# Nanobody recognition of a bacterial DUF5659 domain-containing protein

Target, the DUF5659 domain-containing protein: MSNKKYAYNYDIEECNQLFKRGVFPIGCGKHNKTGNVFLVFCVSSRYLKVLNDIRFINSQGAENNRTPR

Starting binder, a nanobody numbered sequentially along its chain: QVQLQESGGGLVQPGGSLRLSCAASGDTSSVAEYGWYRQAPGHQRELVAVKFSNGATAYTESVKGRFTISRDNARKMVYLQMNSLKPEDTAVYYCNARNYKLTSGGVEKYDYWGQGTQVTVSS

This is the structural model for those sequences.
């Protein structure tokens, strides 16, 4: 059975919003071809709840890369 | 570009089971996350399950132990097995895919959504 417990998050602004809500990474890295930084989080119900709250707030305002009607 | 289409919703009695399917098409090779969201009338859309490209899964607390997200890469399908259904699980369920376009100039994020499938749990 797979027990992988980590998520890689490349969205630094989203990661900062996670930090402000008390959700912290366990590590970080760089994509070896592009240099893009990613943060590593343990996945959990709390990670999902906070992520959902962040993504809901973002969807109400500025960025419109969400649902095609 | 990723297109998603859900199916498998319906009416079920409390304690019953349903399996939702999400057919993905287009450029699915770089999808970072598949997720299932739900939205009941008068409520905000809620993320209930996510499967990451490395195989990790996570669930909201209210469905943990009852719902299982899975993926069939060969068929480009994502599933949500829902067991021990309760009336509070009644909602429209949406499949979501999140992709990251990684460039030396930055990261662009894209979310793709299906049209939704209705699940009703009623005695």
């Amino acid at each position: 059975m797979s027990n992988k417990k980590y998520a890689y998050n490349y969205d630094i602004e989203e990661c900062n919003q996670l930090f402000k809500r008390g959700v912290f990474p366990i590590g970080c890295g760089k994509h070896n071809k592009t240099g893009n930084v990613f943060l590593v989080f343990c996945v959990s119900s709390r990670y999902l709840k906070v992520l959902n709250d962040i993504r809901f707030i973002n969807s109400q305002g500025a960025e419109n890369n969400r649902t095609p009607r | 570009q990723v297109q998603l289409q859900e199916s498998g919703g319906g009416l079920v009695q409390p304690g019953g089971s349903l399996r939702l399917s999400c057919a993905a098409s287009g450029d699915t090779s770089s999808v970072a996350e598949y997720g299932w969201y739900r939205q009941a009338p008068g409520h905000q859309r809620e993320l209930v399950a996510v499967k990451f490209s490395n195989g990790a899964t996570a669930y909201t607390e209210s469905v943990k132990g009852r719902f299982t997200i899975s993926r069939d890469n060969a068929r480009k399908m994502v599933y949500l097995q829902m067991n021990s259904l309760k009336p509070e699980d009644t909602a429209v369920y949406y499949c979501n895919a999140r992709n990251y376009k990684l460039t030396s100039g930055g990261v662009e994020k894209y979310d793709y959504w299906g049209q939704g499938t209705q699940v009703t749990v009623s005695s």

The site combined target strands (Tyr6 to Asn9, His31, Asn36), loop residues (Tyr10, Asp11, Val43) and helical surface (Glu14, Ser45 to Phe56). The nanobody's CDR2 lay over target Ala7, Val43 and Leu48, while CDR3 reached target Tyr10, Asn36 and the charged residues Asp11, Glu14 and Arg55. Glu33 of CDR1 also paired with that arginine. All structures and binding outcomes here were computed, not measured.

## Candidate 1: N54L

Binder Asn54, in CDR2, hydrogen-bonded to the backbone of target Tyr6. Against the working design, at this point the starting nanobody, N54L was predicted to bind far more weakly. No reliable pose emerged. Leucine has no side-chain hydrogen-bonding group, and in this setting probably gained nothing to offset the loss.

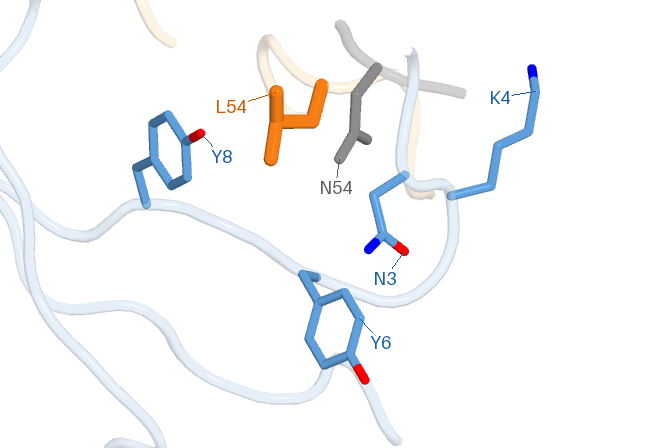
N54L near target Tyr6 and Tyr8, with the old side chain gray, the new one orange and target residues blue. Throughout, dashed lines are the polar contacts of just the one model drawn; the text counts only contacts that most of the models share.

## Candidate 2: N54L and R98W

N54L was combined with a substitution at CDR3 Arg98, which formed a salt bridge with target Glu14 and lay against the like-charged target Arg55. All told, the variant was modelled as binding much more weakly, with no dependable pose. Because N54L alone had done similarly, this revealed little about tryptophan.

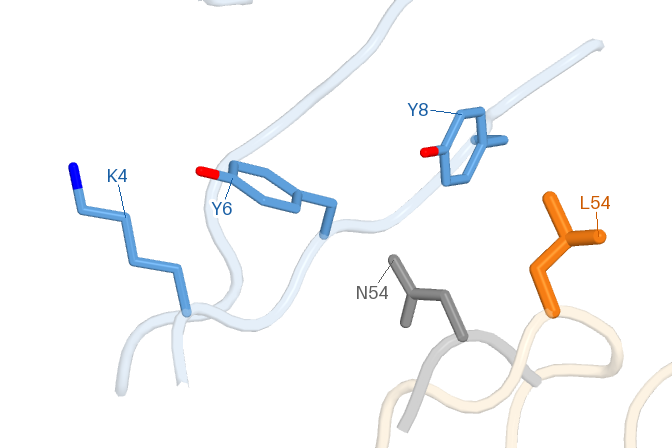
N54L beside target Lys4, Tyr6 and Tyr8.

## Candidate 3: T103I

CDR3 Thr103 hydrogen-bonded through its backbone to target Asn36. With T103I, predicted binding ended up worse, and the pose was uncertain. Isoleucine retains the same backbone groups, so its larger, nonpolar side chain may have disturbed the loop that presented them.

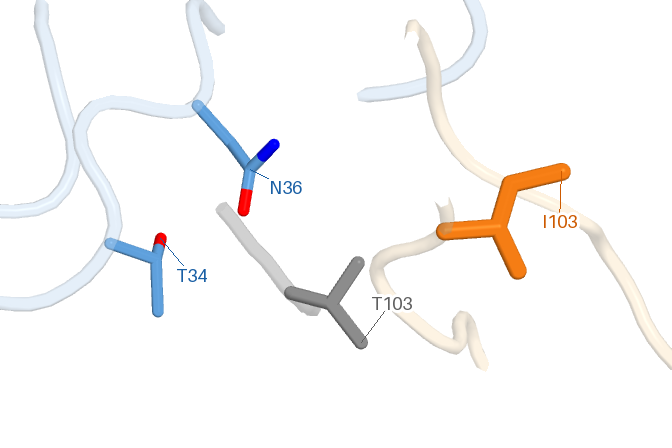
T103I near target Thr34 and Asn36, overlaid on the earlier pose.

## Candidate 4: F52N and L102I

CDR2 Phe52 covered target Ala7 and Val43, while CDR3 Leu102 rested against target Tyr10, His31 and Thr34. Together, F52N and L102I were predicted to weaken binding greatly. The complex could not be modelled with confidence. A small amide is a poor replacement for a ring on a nonpolar patch, although isoleucine's different branching may also have mattered.

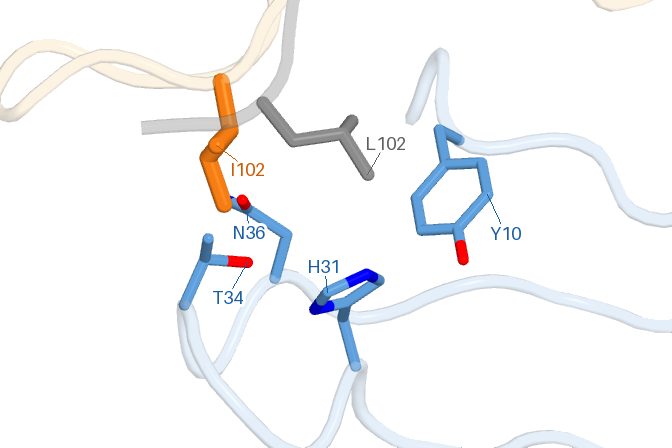
L102I with target Tyr10, His31, Thr34 and Asn36, overlaid on the earlier pose.

## Candidate 5: A56Q, Y100S and L102W

CDR2 Ala56 touched target Lys4 and Lys5, and CDR3 Tyr100 and Leu102 both leaned on target Tyr10. Relative to the working design, predicted binding was weaker, and no trustworthy pose was found. Serine removed an aromatic partner of Tyr10, while glutamine and tryptophan added bulk at existing contacts. Any of these could have been responsible.

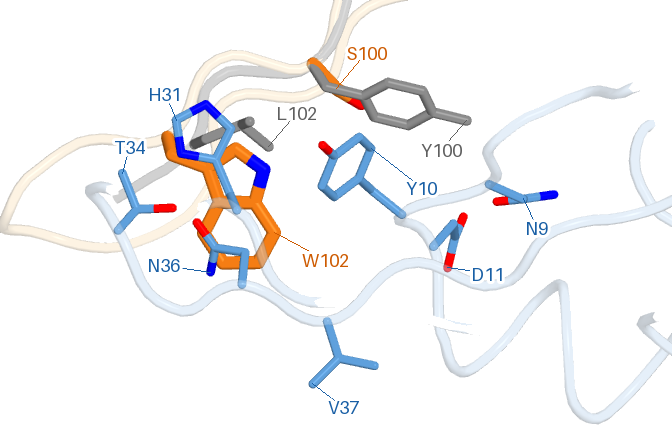
Y100S and L102W around target Asn9, Tyr10, His31 and Asn36, overlaid on the earlier pose.

## Candidate 6: N54L, A58G and R98Y

Binder Asn54 bonded to the backbone of target Tyr6, CDR2 Ala58 sat against target Val43 and Leu48, and Arg98 lay by target Glu14 and Arg55. Overall, the variant was predicted to bind more strongly and became the working design.

Leu54 now packed against target Tyr8, and Tyr98 met Arg55 without charge repulsion, though it gave up the salt bridge. Gly58 only grazed the target, but binder Phe52 gained contact with Leu48, Ala56 reached Val43, and Tyr100 hydrogen-bonded to Asn9. Binder Tyr59 lost its backbone bond to target Ser45, and Trp113 its contact with Arg66. Removing the methyl group at 58 may have let CDR2 settle differently, which would explain why leucine suited this setting and not the earlier ones. No substitution could be credited alone.

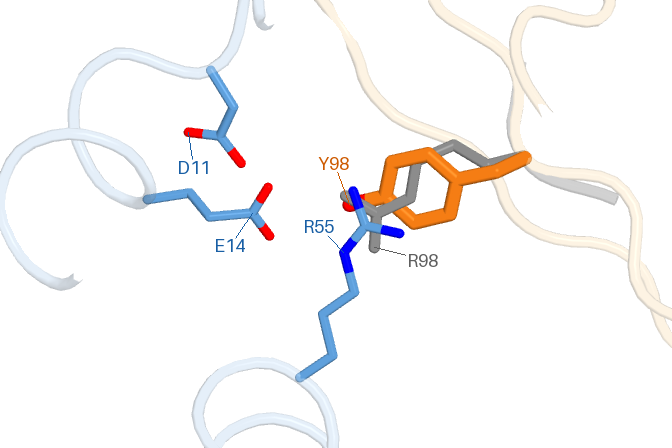
R98Y beside target Asp11, Glu14 and Arg55.

## Candidate 7: L102P and G106R

In CDR3, Leu102 contacted target Tyr10, His31, Thr34 and Asn36, while Gly106 skimmed Asn36. With L102P and G106R, the binder was expected to bind less well. Proline kept Thr34 and Asn36 but lost both aromatic partners, and Arg106 found no lasting contact. A new hydrogen bond from binder Tyr100 to target Arg55 apparently did not compensate.

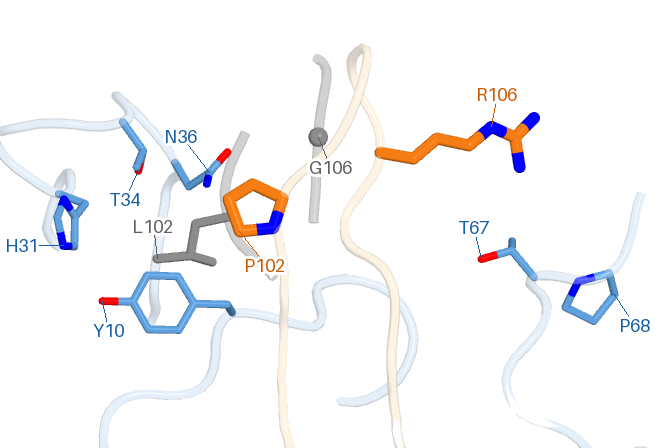
L102P and G106R near target Tyr10, His31, Thr34 and Asn36.

## Candidate 8: E33D and A56N

Binder Glu33 formed a salt bridge with target Arg55, and Ala56 fitted against target Lys5 and Val43. The calculations predicted that E33D and A56N would weaken binding sharply, and gave no reliable pose. Aspartate preserves the charge but may have lacked the reach, while asparagine may have crowded the contact with valine.

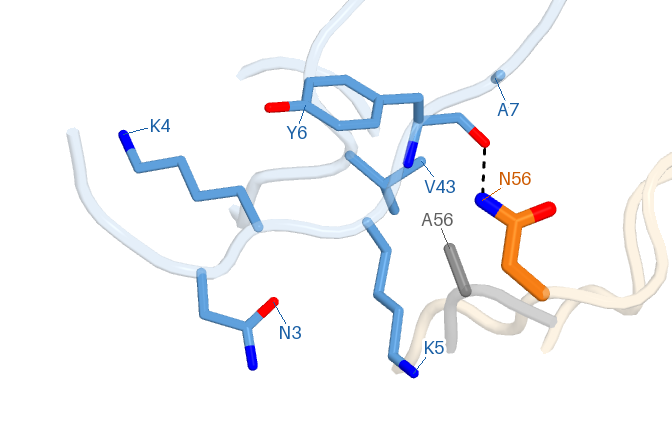
A56N near target Lys5, Ala7 and Val43.

## Candidate 9: Y98W and E108R

Binder Tyr98 lay against target Arg55, whereas CDR3 Glu108 had no persistent partner. Compared with the working design, predicted binding was stronger, and both substitutions were carried forward. Trp98 kept the arginine contact, and its broader ring plausibly offered a better surface for the flat, positive guanidinium group. Arg108 made no stable contact, though an indirect contribution remained possible. The gain came even as binder Lys109 moved near the like-charged Arg55.

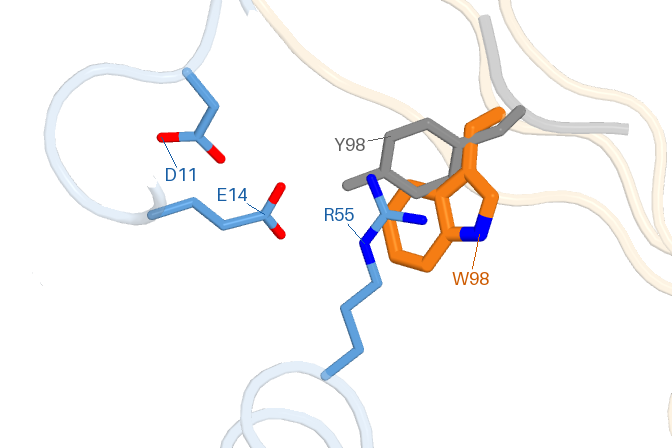
Y98W beside target Asp11, Glu14 and Arg55.

## Candidate 10: G58S, Y59W and Y110Q

CDR2 Gly58 and Tyr59 only brushed the target around Leu48, and CDR3 Tyr110 made no regular contact. Taken together, the substitutions gave far weaker modelled binding and no convincing pose. Such sparse contacts did not explain the loss. Added bulk may have displaced CDR2, or Tyr110 may have been supporting the binder's own loop.

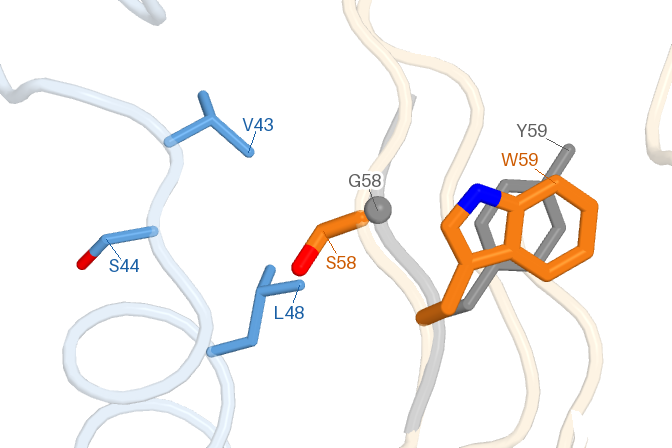
G58S and Y59W near target Val43, Ser44 and Leu48, overlaid on the earlier pose.

## Candidate 11: L54G, T57S and L102P

Binder Leu54 rested on target Tyr8, Thr57 lightly touched target Lys4 and Val43, and Leu102 met target Tyr10, His31 and Asn36. For this candidate, predicted binding ended up much worse. Ser57 behaved like threonine, but Gly54 scarcely reached Tyr8 and Pro102 lost steady contact altogether. The hydrogen bonds from binder Tyr100 to Asn9 and from Thr103 to Asn36 also disappeared, suggesting that both loops had loosened.

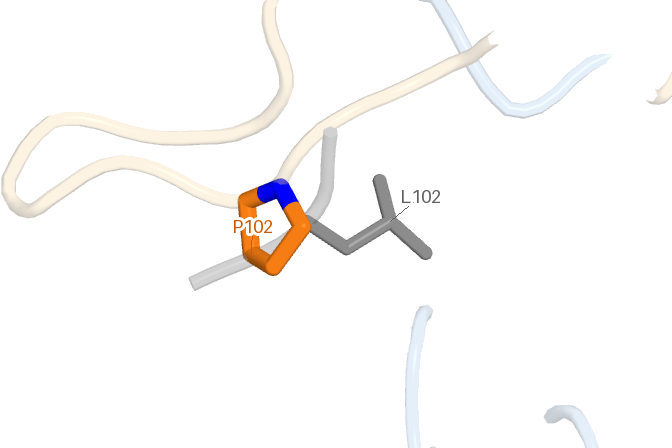
L102P with the old binder overlaid on the new pose and no target residue near enough to draw.

## Candidate 12: Y100W, L102Q and Y110D

Binder Tyr100 hydrogen-bonded to target Asn9 and packed against Tyr10, which Leu102 also touched. Tyr110 had no consistent target partner. The three substitutions were predicted to weaken binding greatly, leaving the pose unresolved. Tryptophan lacks tyrosine's hydroxyl, and glutamine made a nonpolar contact polar, so the fit around Tyr10 probably suffered. An effect of Asp110 could not be excluded.

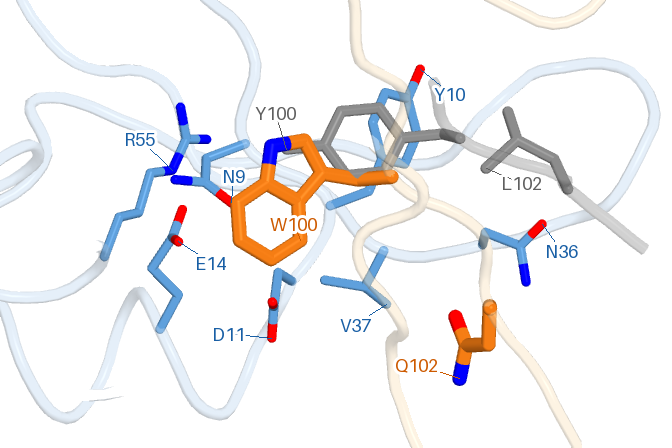
Y100W and L102Q near target Asn9, Tyr10 and Asn36, overlaid on the earlier pose.

## Candidate 13: W98R and T103S

Binder Trp98 lay against target Arg55, and the Thr103 backbone bonded to target Asn36. Set against the working design, the variant was predicted to be weaker. Ser103 preserved its bond, and binder Leu47 gained a backbone bond to target Asn52. Arg98 recovered the salt bridge with target Glu14, but binder Lys109 lost its own and moved away from Arg55. The likeliest reading was that Glu14 merely changed partners, while a repelling charge replaced the ring beside Arg55.

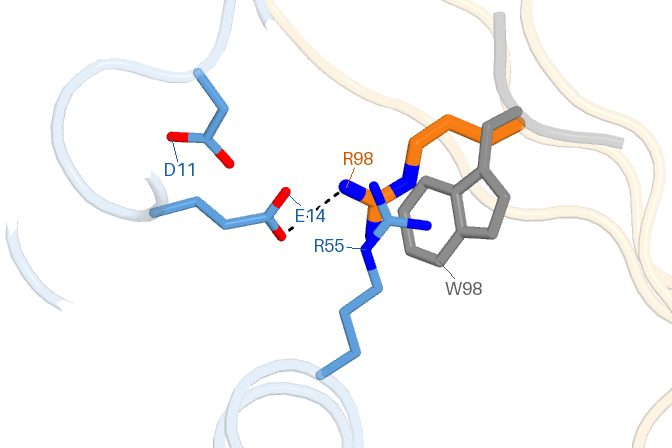
W98R beside target Asp11, Glu14 and Arg55.

## Candidate 14: A56S, K109Q and Y110I

Binder Ala56 touched target Lys5 and Val43, Lys109 formed salt bridges with target Asp11 and Glu14, and Tyr110 had no stable contact. On the whole, this variant was computed to bind far more weakly, without a credible pose. Neutral glutamine cannot form salt bridges, making it the most obvious cause, though its effect was not isolated.

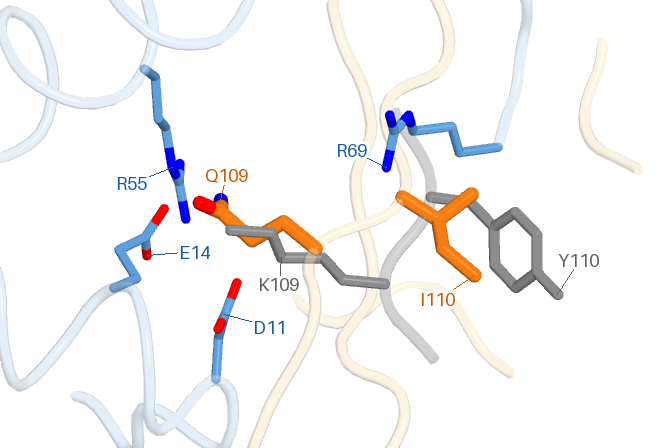
K109Q and Y110I near target Asp11, Glu14 and Arg55, overlaid on the earlier pose.

## Candidate 15: N99A

CDR3 Asn99 had no sustained contact with the target. With N99A, predicted binding ended up better, and this became the working design. Alanine found no partner either, but neighboring Tyr100 gained a hydrogen bond to the backbone of target Tyr10. The benefit therefore seemed indirect, perhaps arising from a small adjustment of the loop.

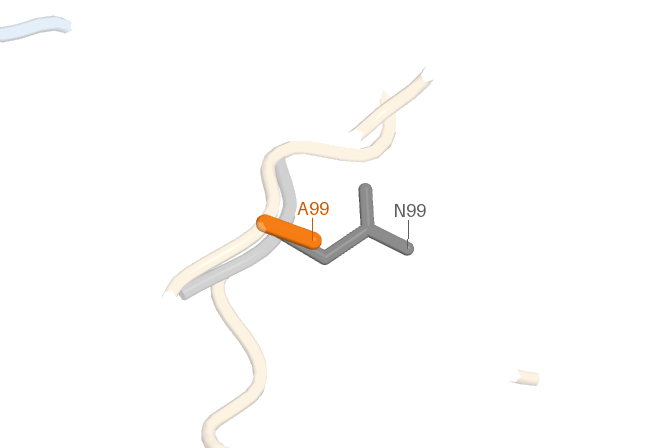
N99A, with no target residue near enough to draw.

## Candidate 16: L54N, G58A and W98R

Binder Leu54 contacted target Tyr8, Gly58 grazed target Leu48, and Trp98 lay against target Arg55. Restoring the original residues through L54N, G58A and W98R was predicted to weaken binding substantially. No reliable pose remained. This supported their value as a group and suggested that Ala99 and Arg108 could not sustain the improvement without them.

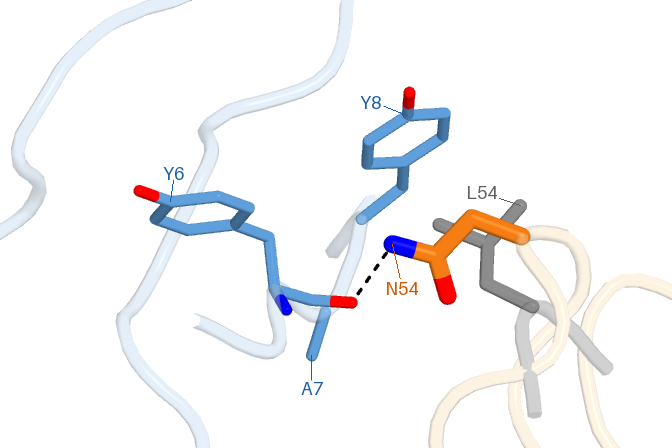
L54N near target Tyr6, Ala7 and Tyr8.

## The resulting design and the target's preferences

The best design was candidate 15, which carried N54L, A58G, R98W, N99A and E108R. It had a confidently modelled interface and far stronger predicted binding than the starting nanobody.

Final sequence: QVQLQESGGGLVQPGGSLRLSCAASGDTSSVAEYGWYRQAPGHQRELVAVKFSLGATGYTESVKGRFTISRDNARKMVYLQMNSLKPEDTAVYYCNAWAYKLTSGGVRKYDYWGQGTQVTVSS

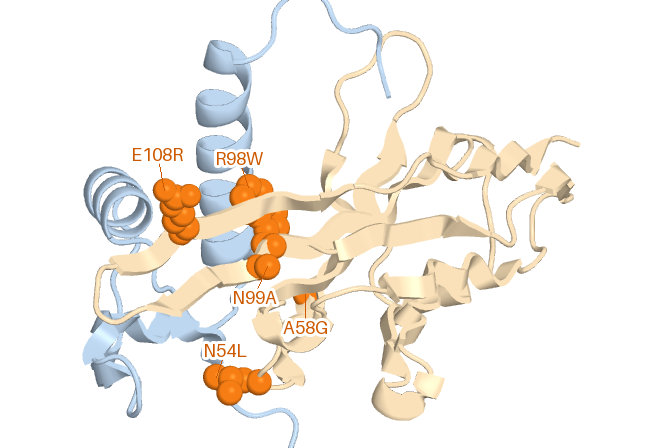
The final complex, with the target pale blue, the binder pale orange and side chains that differ from the start as orange spheres.

In CDR2, the predictions favored nonpolar side chains: Phe52 over target Ala7, Val43, Tyr47 and Leu48, a compact Ala56 by Val43, and Leu54 against Tyr8. That leucine was favored only in designs that also had Gly58 and an aromatic residue at 98.

Around target Arg55, they favored Glu33 as the countercharge and an aromatic ring at 98, with tryptophan in the best design. Binder Lys109 supplied the positive charge for target Asp11 and Glu14. At target Tyr10, the preferred arrangement was Tyr100 for packing and hydrogen bonding, with a small Ala99 beside it, Leu102 for nonpolar contact, and Thr103 presenting its backbone to target Asn36.

The predictions argued against N54L alone and isoleucine at 103. Less firmly, because these changes came in combinations, they disfavored returning arginine to 98, shortening Glu33, neutralizing Lys109, enlarging Ala56 or Gly58, and replacing Phe52, Tyr100, Leu102 or even the noncontacting Tyr110.